# Side-chain replacements in a nanobody against competence protein ComK

The target is competence protein ComK, from the Terrabacteria group.

Target sequence: MNHLTTTNLLYIQTEISDKLSTKWQYKQYDISLPISINNTLDYMLELHQKTLPLQKKIAKRLLHINKKIPIYVCDQLILFPLKHRRSPIQYYINAYHITGIQTKNNGTLIMFSNATHLLVDEPYHAILKKWQESLLLCHLITQSYSSY

Starting nanobody, numbered sequentially along the chain: EVQLVESGGGLVQPGGSLRLSCAASGFTFSNDDMYWVRQAPGKGLEWVATITWDGSEKYYVDSVKGRFTISRDNAKKSLYLQMNSLRAEDTAVYYCARLGLEPDYSSPTLKLKDYRGQGTLVTVSS

Modelled complex:
């Protein structure tokens, strides 16, 4: 419990409770820490020698978008933001580990390789767009780095 | 070095009030969520209150809701706990706290670092 890895991370989310915390969802377990989701993201980026302003700038430029910016943290960790419209729950979802999405009720079921599912209240096409943008971002960044 | 220094504790009668202060240094205070924990004699640590980095959200343990108010002044790098309507069960050492993560670039992993001060004693007794 003293060491947190970004390996096999599926998503992070805010937790609604008596205290502010962020859940880290992995393939085989989860943990919750009383650290805000934005600070959690900053720590993950620092571990990979990046900053949030820089990664947002890169993604905006490469994808030509201005809102809900996917964040490239490292290989196998590309996080796109999602916020529930009817609650203060926020997510950063790792597009790398998504294996499928489907419409369910008035939202979208996001499926990961370990049979973990996440139901979100965003429409199917909005989630598909963010998944596609995140994978494209990863491709464009790795093509750019291969030129050096 | 991260340093957190609590002050403002003391002896107070039931129903009284105290204001605890915490001076922070050695990190960018305005980027971090902060919280208060307390430890009653012979007991474990209990979370009391949390405030987000910008002060926009505040959370309290049920036993103190309506009586305690957490606040921060980012310009002065200070955290506060206003405690009203104090009860005997509020007797504890109160700690200002920051939970941090430290990178280990070789693994790579983030290590949990619990930063808190030496505490300030609050005694509620008649």
């Amino acid at each position: 419990m003293n060491h947190l890895t970004t390996t096999n991370l599926l998503y992070i989310q805010t937790e609604i409770s008596d205290k502010l915390s962020t859940k880290w969802q992995y393939k085989q377990y989860d943990i919750s820490l009383p650290i805000s989701i934005n600070n959690t993201l900053d720590y993950m980026l620092e571990l990979h020698q990046k900053t949030l302003p820089l990664q947002k700038k890169i993604a905006k430029r490469l994808l030509h978008i201005n809102k809900k910016i996917p964040i490239y943290v490292c290989d196998q960790l590309i996080l796109f933001p999602l916020k529930h419209r009817r609650s203060p729950i926020q997510y950063y979802i790792n597009a790398y580990h998504i294996t499928g999405i489907q419409t369910k009720n008035n939202g979208t079921l996001i499926m990961f390789s370990n049979a973990t599912h996440l139901l979100v209240d965003e429409p199917y096409h909005a989630i598909l767009k963010k998944w596609q943008e995140s994978l494209l971002l990863c491709h464009l960044i790795t093509q750019s780095y291969s030129s050096y | 070095e991260v340093q957190l220094v609590e002050s403002g504790g003391g002896l107070v009668q039931p129903g009284g009030s105290l204001r605890l202060s915490c001076a922070a240094s050695g990190f960018t205070f305005s980027n971090d969520d902060m919280y208060w924990v307390r430890q009653a004699p012979g007991k474990g640590l209990e979370w009391v209150a949390t405030i987000t980095w910008d002060g926009s959200e505040k959370y309290y343990v049920d036993s103190v809701k309506g009586r305690f108010t957490i606040s921060r002044d980012n310009a002065k790098k200070s955290l506060y706990l206003q405690m009203n309507s104090l009860r005997a069960e509020d007797t504890a050492v109160y700690y200002c706290a920051r939970l941090g993560l430290e990178p280990d670039y070789s693994s790579p992993t983030l290590k949990l670092k619990d930063y808190r001060g030496q505490g300030t004693l609050v005694t509620v007794s008649s």

All structures and binding effects described here come from computation rather than measurement.

(1) Given Y105K, the mutant is expected to fall far short of the starting design in binding ComK. In the nanobody's CDR3, Y105 lies against target L47 and Q49. The mutant cannot be placed reliably on the target, so its contacts are unknown, but a flexible, charged lysine is plausibly a poor substitute for a broad ring beside a leucine. The starting design remains the current lead.

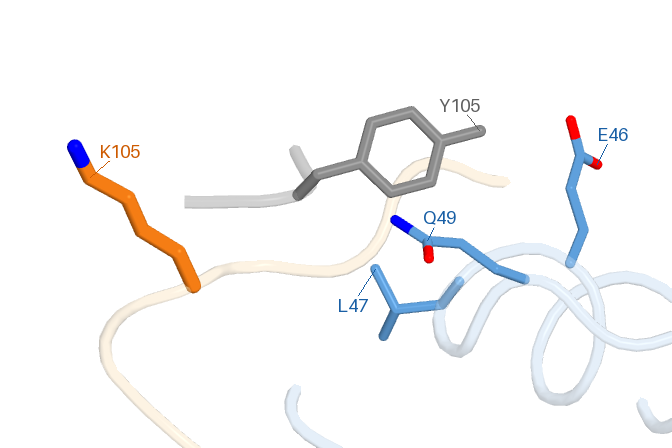
Y105K overlaid on the earlier design's pose, with the old side chain in gray, the new one in orange and target E46, L47 and Q49 in blue. Throughout, dashed lines are the polar contacts of just the one model drawn; the discussion ignores those that don't recur across predictions.

(2) With L110M, predicted binding weakens sharply. L110 in CDR3 forms a main-chain hydrogen bond with the backbone of target L4 and rests its side chain on the target's helical residues Y43, M44 and L47. No dependable binding mode emerges for the mutant. Methionine is also nonpolar, so the loss suggests that leucine's branched shape matters here. L110 is kept.

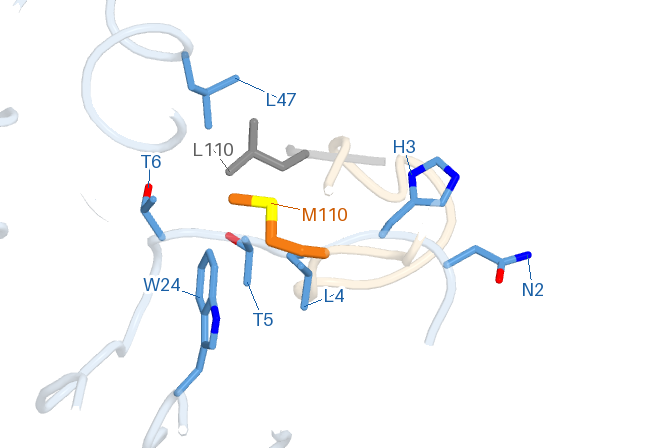
L110M overlaid on the earlier design's pose, with target residues including L4, W24 and L47.

(3) The computed outcome of L110K for engagement of ComK is a large loss. The mutant's position on the target is uncertain. In the original arrangement, lysine would bring a positive charge toward the largely nonpolar surface of target Y43, M44 and L47, probably shedding water without compensation. The current lead is unchanged.

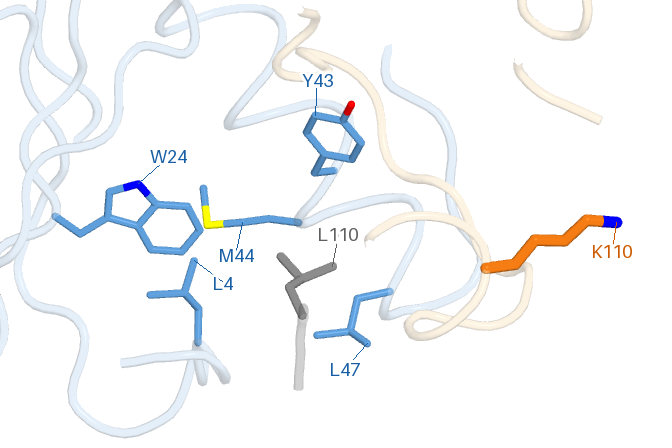
L110K overlaid on the earlier design's pose, with target L4, W24, Y43, M44 and L47.

(4) Per the model, W53K probably enhances recognition of ComK. W53 in CDR2 has no persistent contact with the target, whereas K53 forms a salt bridge with target D42. This charge pair is the likely source of the gain, which comes even though nanobody Y59 loses its contact with target K19. The mutant becomes the current lead.

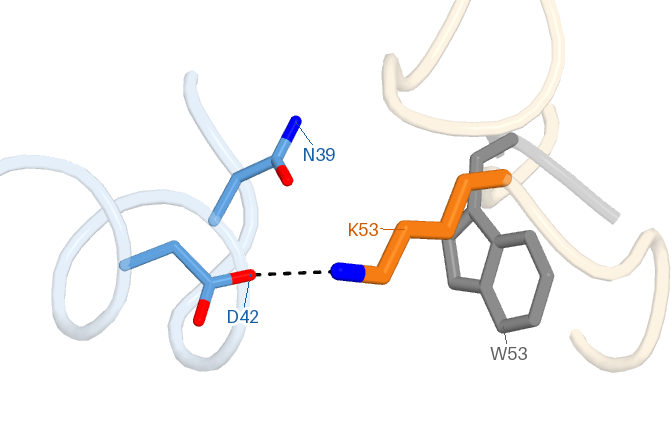
W53K with target N39 and D42.

(5) Given T109W, the mutant is expected to bind far less well than the current lead. T109 in CDR3 hydrogen-bonds to target H3 and fits against H3, L4 and T5 in the target's N-terminal loop. The mutant yields no trustworthy complex. Tryptophan removes the hydroxyl and adds considerable bulk, and either change could disturb that fit. T109 is retained.

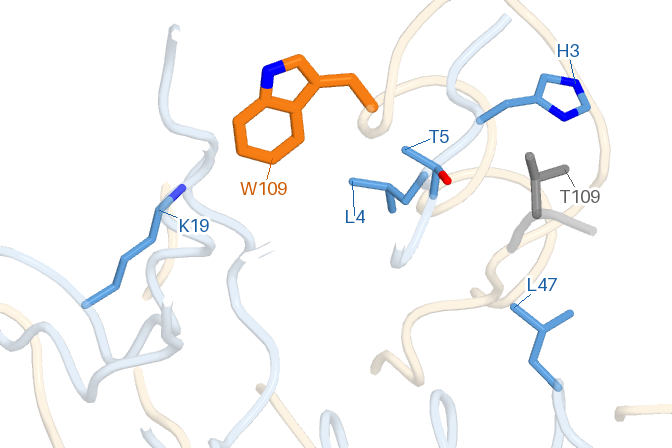
T109W overlaid on the earlier design's pose, with target H3, L4, T5, K19 and L47.

(6) With L110E, modelled binding drops steeply. The mutant has no well-defined placement to compare with the leucine's packing on the target helix. Both charges now fare badly at nanobody position 110, consistent with a nonpolar site that offers no partner for either. The replacement is not carried forward.

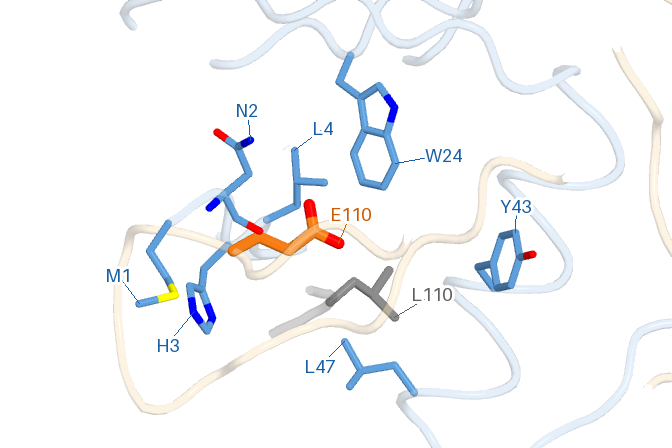
L110E overlaid on the earlier design's pose, with target residues including L4, W24, Y43 and L47.

(7) The predicted outcome of K111D for engagement of the target is a large loss. K111 in CDR3 lies against target H3, while the aspartate's contacts cannot be assigned with confidence. The replacement both shortens the side chain and reverses its charge, and this mutant does not separate the two effects. K111 stays.

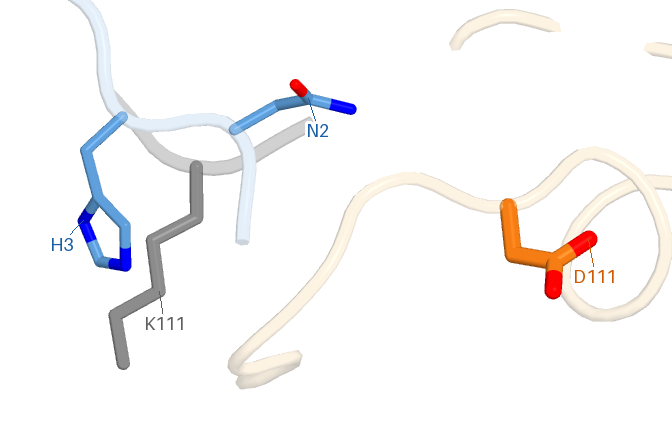
K111D overlaid on the earlier design's pose, with target N2 and H3.

(8) Per the model, K53Y probably enhances recognition of ComK by a wide margin. The salt bridge to target D42 gives way to a hydrogen bond and packing between Y53 and target N38. Elsewhere, nanobody D33 gains packing against target L20 and S36, and nanobody T52 against target L20, while framework W47 loses contact with target D18. A closer fit across CDR1 and CDR2 may therefore outweigh the lost charge pair. This mutant becomes the current lead.

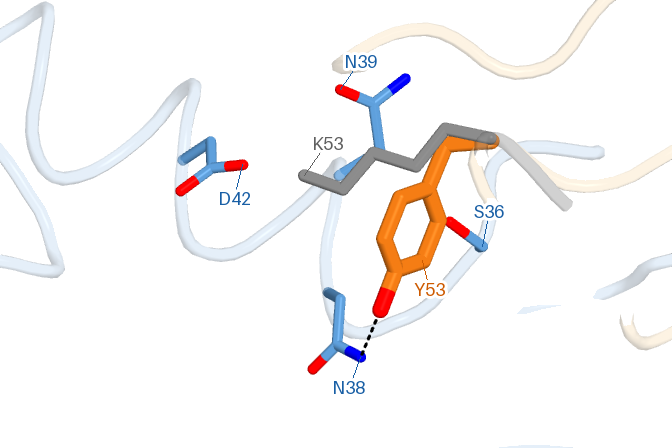
K53Y with target S36, N38, N39 and D42.

(9) Given L101Y, the mutant is expected to fall well short of the current lead in binding. L101 in CDR3 sits in a hydrophobic cluster formed by target L4, W24, I35 and Y43. The model finds no reliable arrangement for the mutant. Tyrosine's larger ring and polar hydroxyl are probably hard to accommodate in that cluster, and L101 is kept.

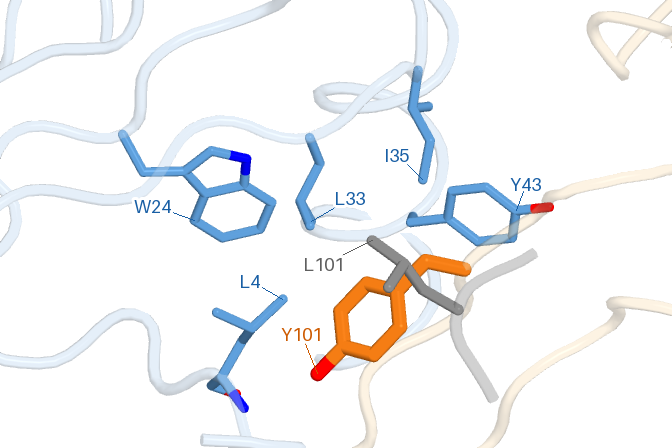
L101Y overlaid on the earlier design's pose, with target L4, W24, L33, I35 and Y43.

(10) With N31R, predicted binding improves. N31 in CDR1 only grazes target N39, and the longer arginine makes similarly marginal contact with target N39, D42 and P53. Attraction to the acidic D42 may contribute, but such faint contacts do not establish a cause. R31 joins Y53 in the current lead.

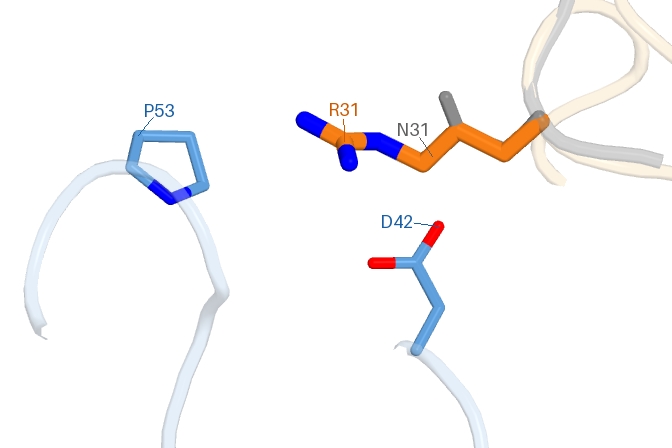
N31R with target D42 and P53.

(11) The computed outcome of Y53V for engagement of ComK is essentially no change. The tyrosine's hydrogen bond and packing with target N38 are exchanged for valine packing against target N39. Neither that hydrogen bond nor an aromatic ring appears essential, at least with nanobody R31 present. Settling against either asparagine may suffice, something the original tryptophan does not do. The current lead keeps Y53.

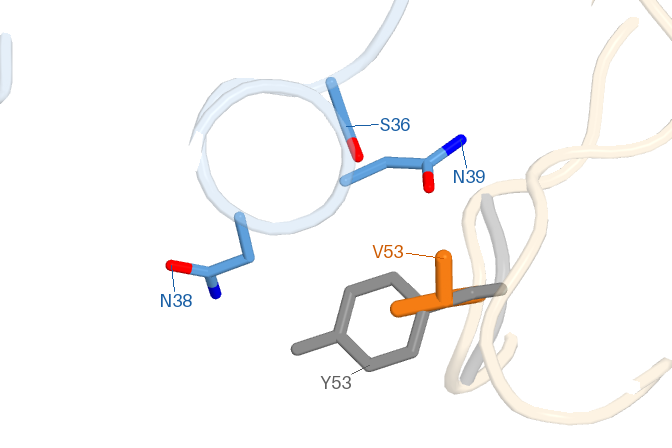
Y53V with target S36, N38 and N39.

(12) Per the model, P103I probably impairs recognition of the target severely. P103 in CDR3 contacts target L47, and isoleucine reaches both E46 and L47. However, nanobody Y105 loses its packing against target L47, as does nanobody D33 against target N39. Proline's rigid backbone may hold the loop in a shape worth more than the added local contact. P103 is retained.

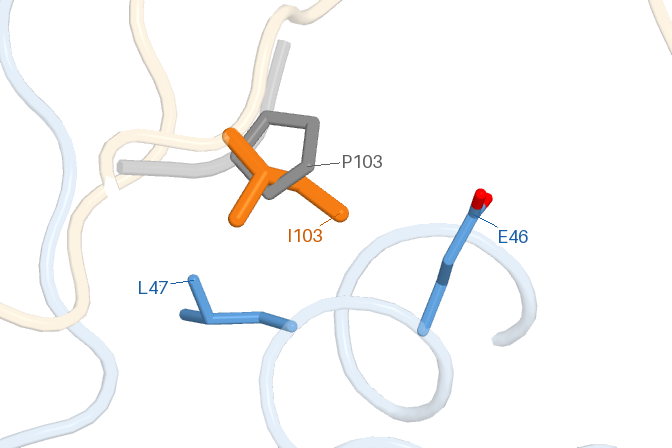
P103I with target E46 and L47.

(13) Given T109I, the mutant is expected to trail far behind the current lead in binding. Its placement on ComK is unresolved. Isoleucine keeps threonine's β-branching and is much smaller than tryptophan, yet its side chain cannot hydrogen-bond to target H3. The two replacements together point to a need for the hydroxyl, although both also add bulk. T109 stays.

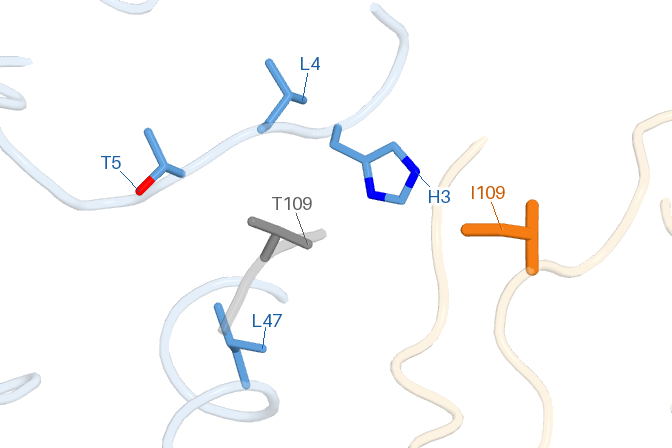
T109I overlaid on the earlier design's pose, with target H3, L4, T5 and L47.

(14) With L110I, modelled binding weakens. Isoleucine preserves the backbone hydrogen bond with target L4 and the contact with target L47, but no longer packs against target Y43. Nanobody Y35 also loses its hydrogen bond to the backbone of target P34. New contacts from nanobody D33, L99 and L112 to target I35, L33 and N2, respectively, apparently do not compensate. The penalty is milder than for methionine, lysine or glutamate, but it again suggests selection for leucine's shape. L110 is kept.

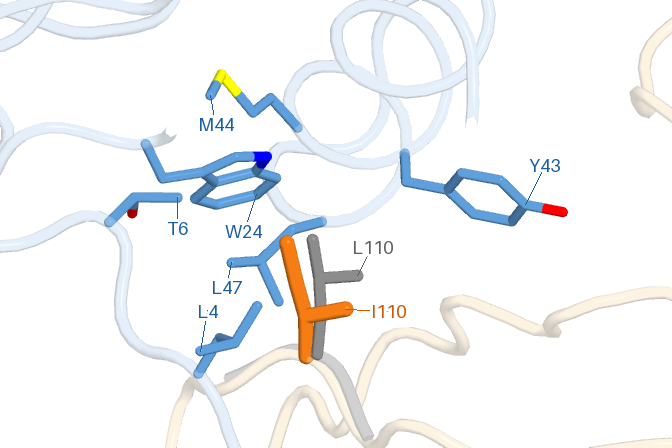
L110I with target L4, T6, W24, Y43, M44 and L47.

(15) The predicted outcome of T52N for engagement of ComK is a large loss. Both side chains at this CDR2 position touch target L20, so the local contact alone does not explain the result. Elsewhere, nanobody D32 loses its hydrogen bond to target Y43, and nanobody D33 its packing against target N39. The more polar asparagine may shift the neighbouring CDR1, at a cost not offset by relieving the like-charge approach of framework D62 to target D18. T52 is retained.

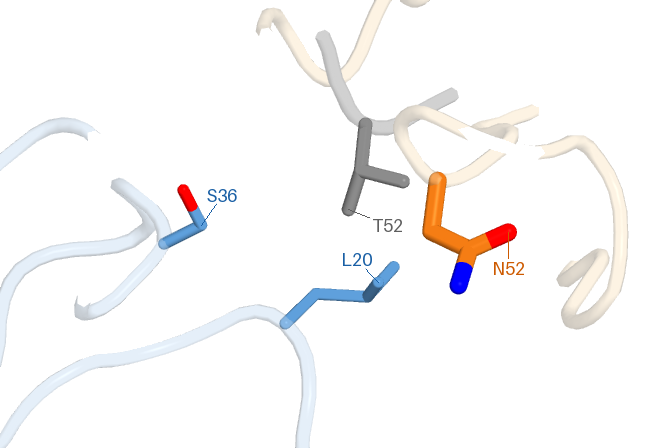
T52N with target L20 and S36.

The best design overall is mutant 10, which carries N31R/W53Y relative to the starting nanobody. It is predicted to bind far better than the start, and its interface is modelled with confidence.

Final sequence: EVQLVESGGGLVQPGGSLRLSCAASGFTFSRDDMYWVRQAPGKGLEWVATITYDGSEKYYVDSVKGRFTISRDNAKKSLYLQMNSLRAEDTAVYYCARLGLEPDYSSPTLKLKDYRGQGTLVTVSS

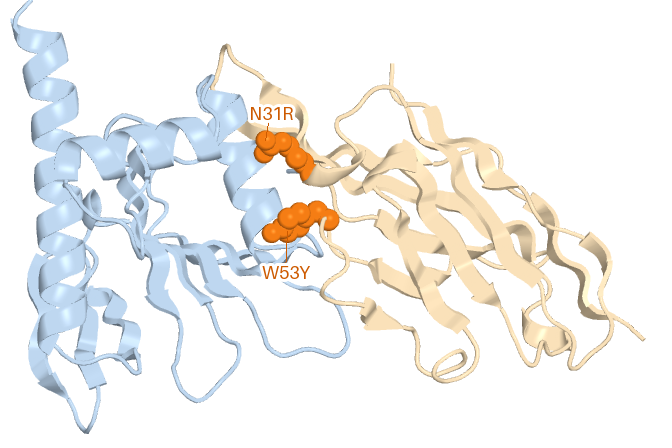
The whole final complex, with ComK in pale blue, the nanobody in pale orange and the N31R/W53Y side chains as orange spheres.

The predictions favor a binder whose CDR3 closely matches the nonpolar surface of ComK. Nanobody L99 covers target P34 and I35, L101 fits among target W24, I35 and Y43, and L110 spans target Y43 and L47. Nanobody P103, Y105 and P108 also gather around that last leucine. Along the target's N-terminal loop, the preferred design uses backbone hydrogen bonds from its L110 and L112, while its small, hydroxyl-bearing T109 and long K111 both meet target H3.

In CDR1, nanobody D32, D33 and Y35 supply hydrogen bonds to target Y43, S36, N39 and the P34 backbone, while T50, T52 and Y59 in CDR2 cover target L20. The predicted gains come from positions that initially make little contact. Arginine is favored at nanobody position 31, near target D42, and tyrosine or valine at position 53, against target N38 or N39.

The predictions disfavor a charge or an altered shape at nanobody position 110, tyrosine at 101, lysine at 105, larger nonpolar residues at 109 and aspartate at 111. They also argue against isoleucine at 103 and asparagine at 52, which keep their local contacts while others are lost across the interface.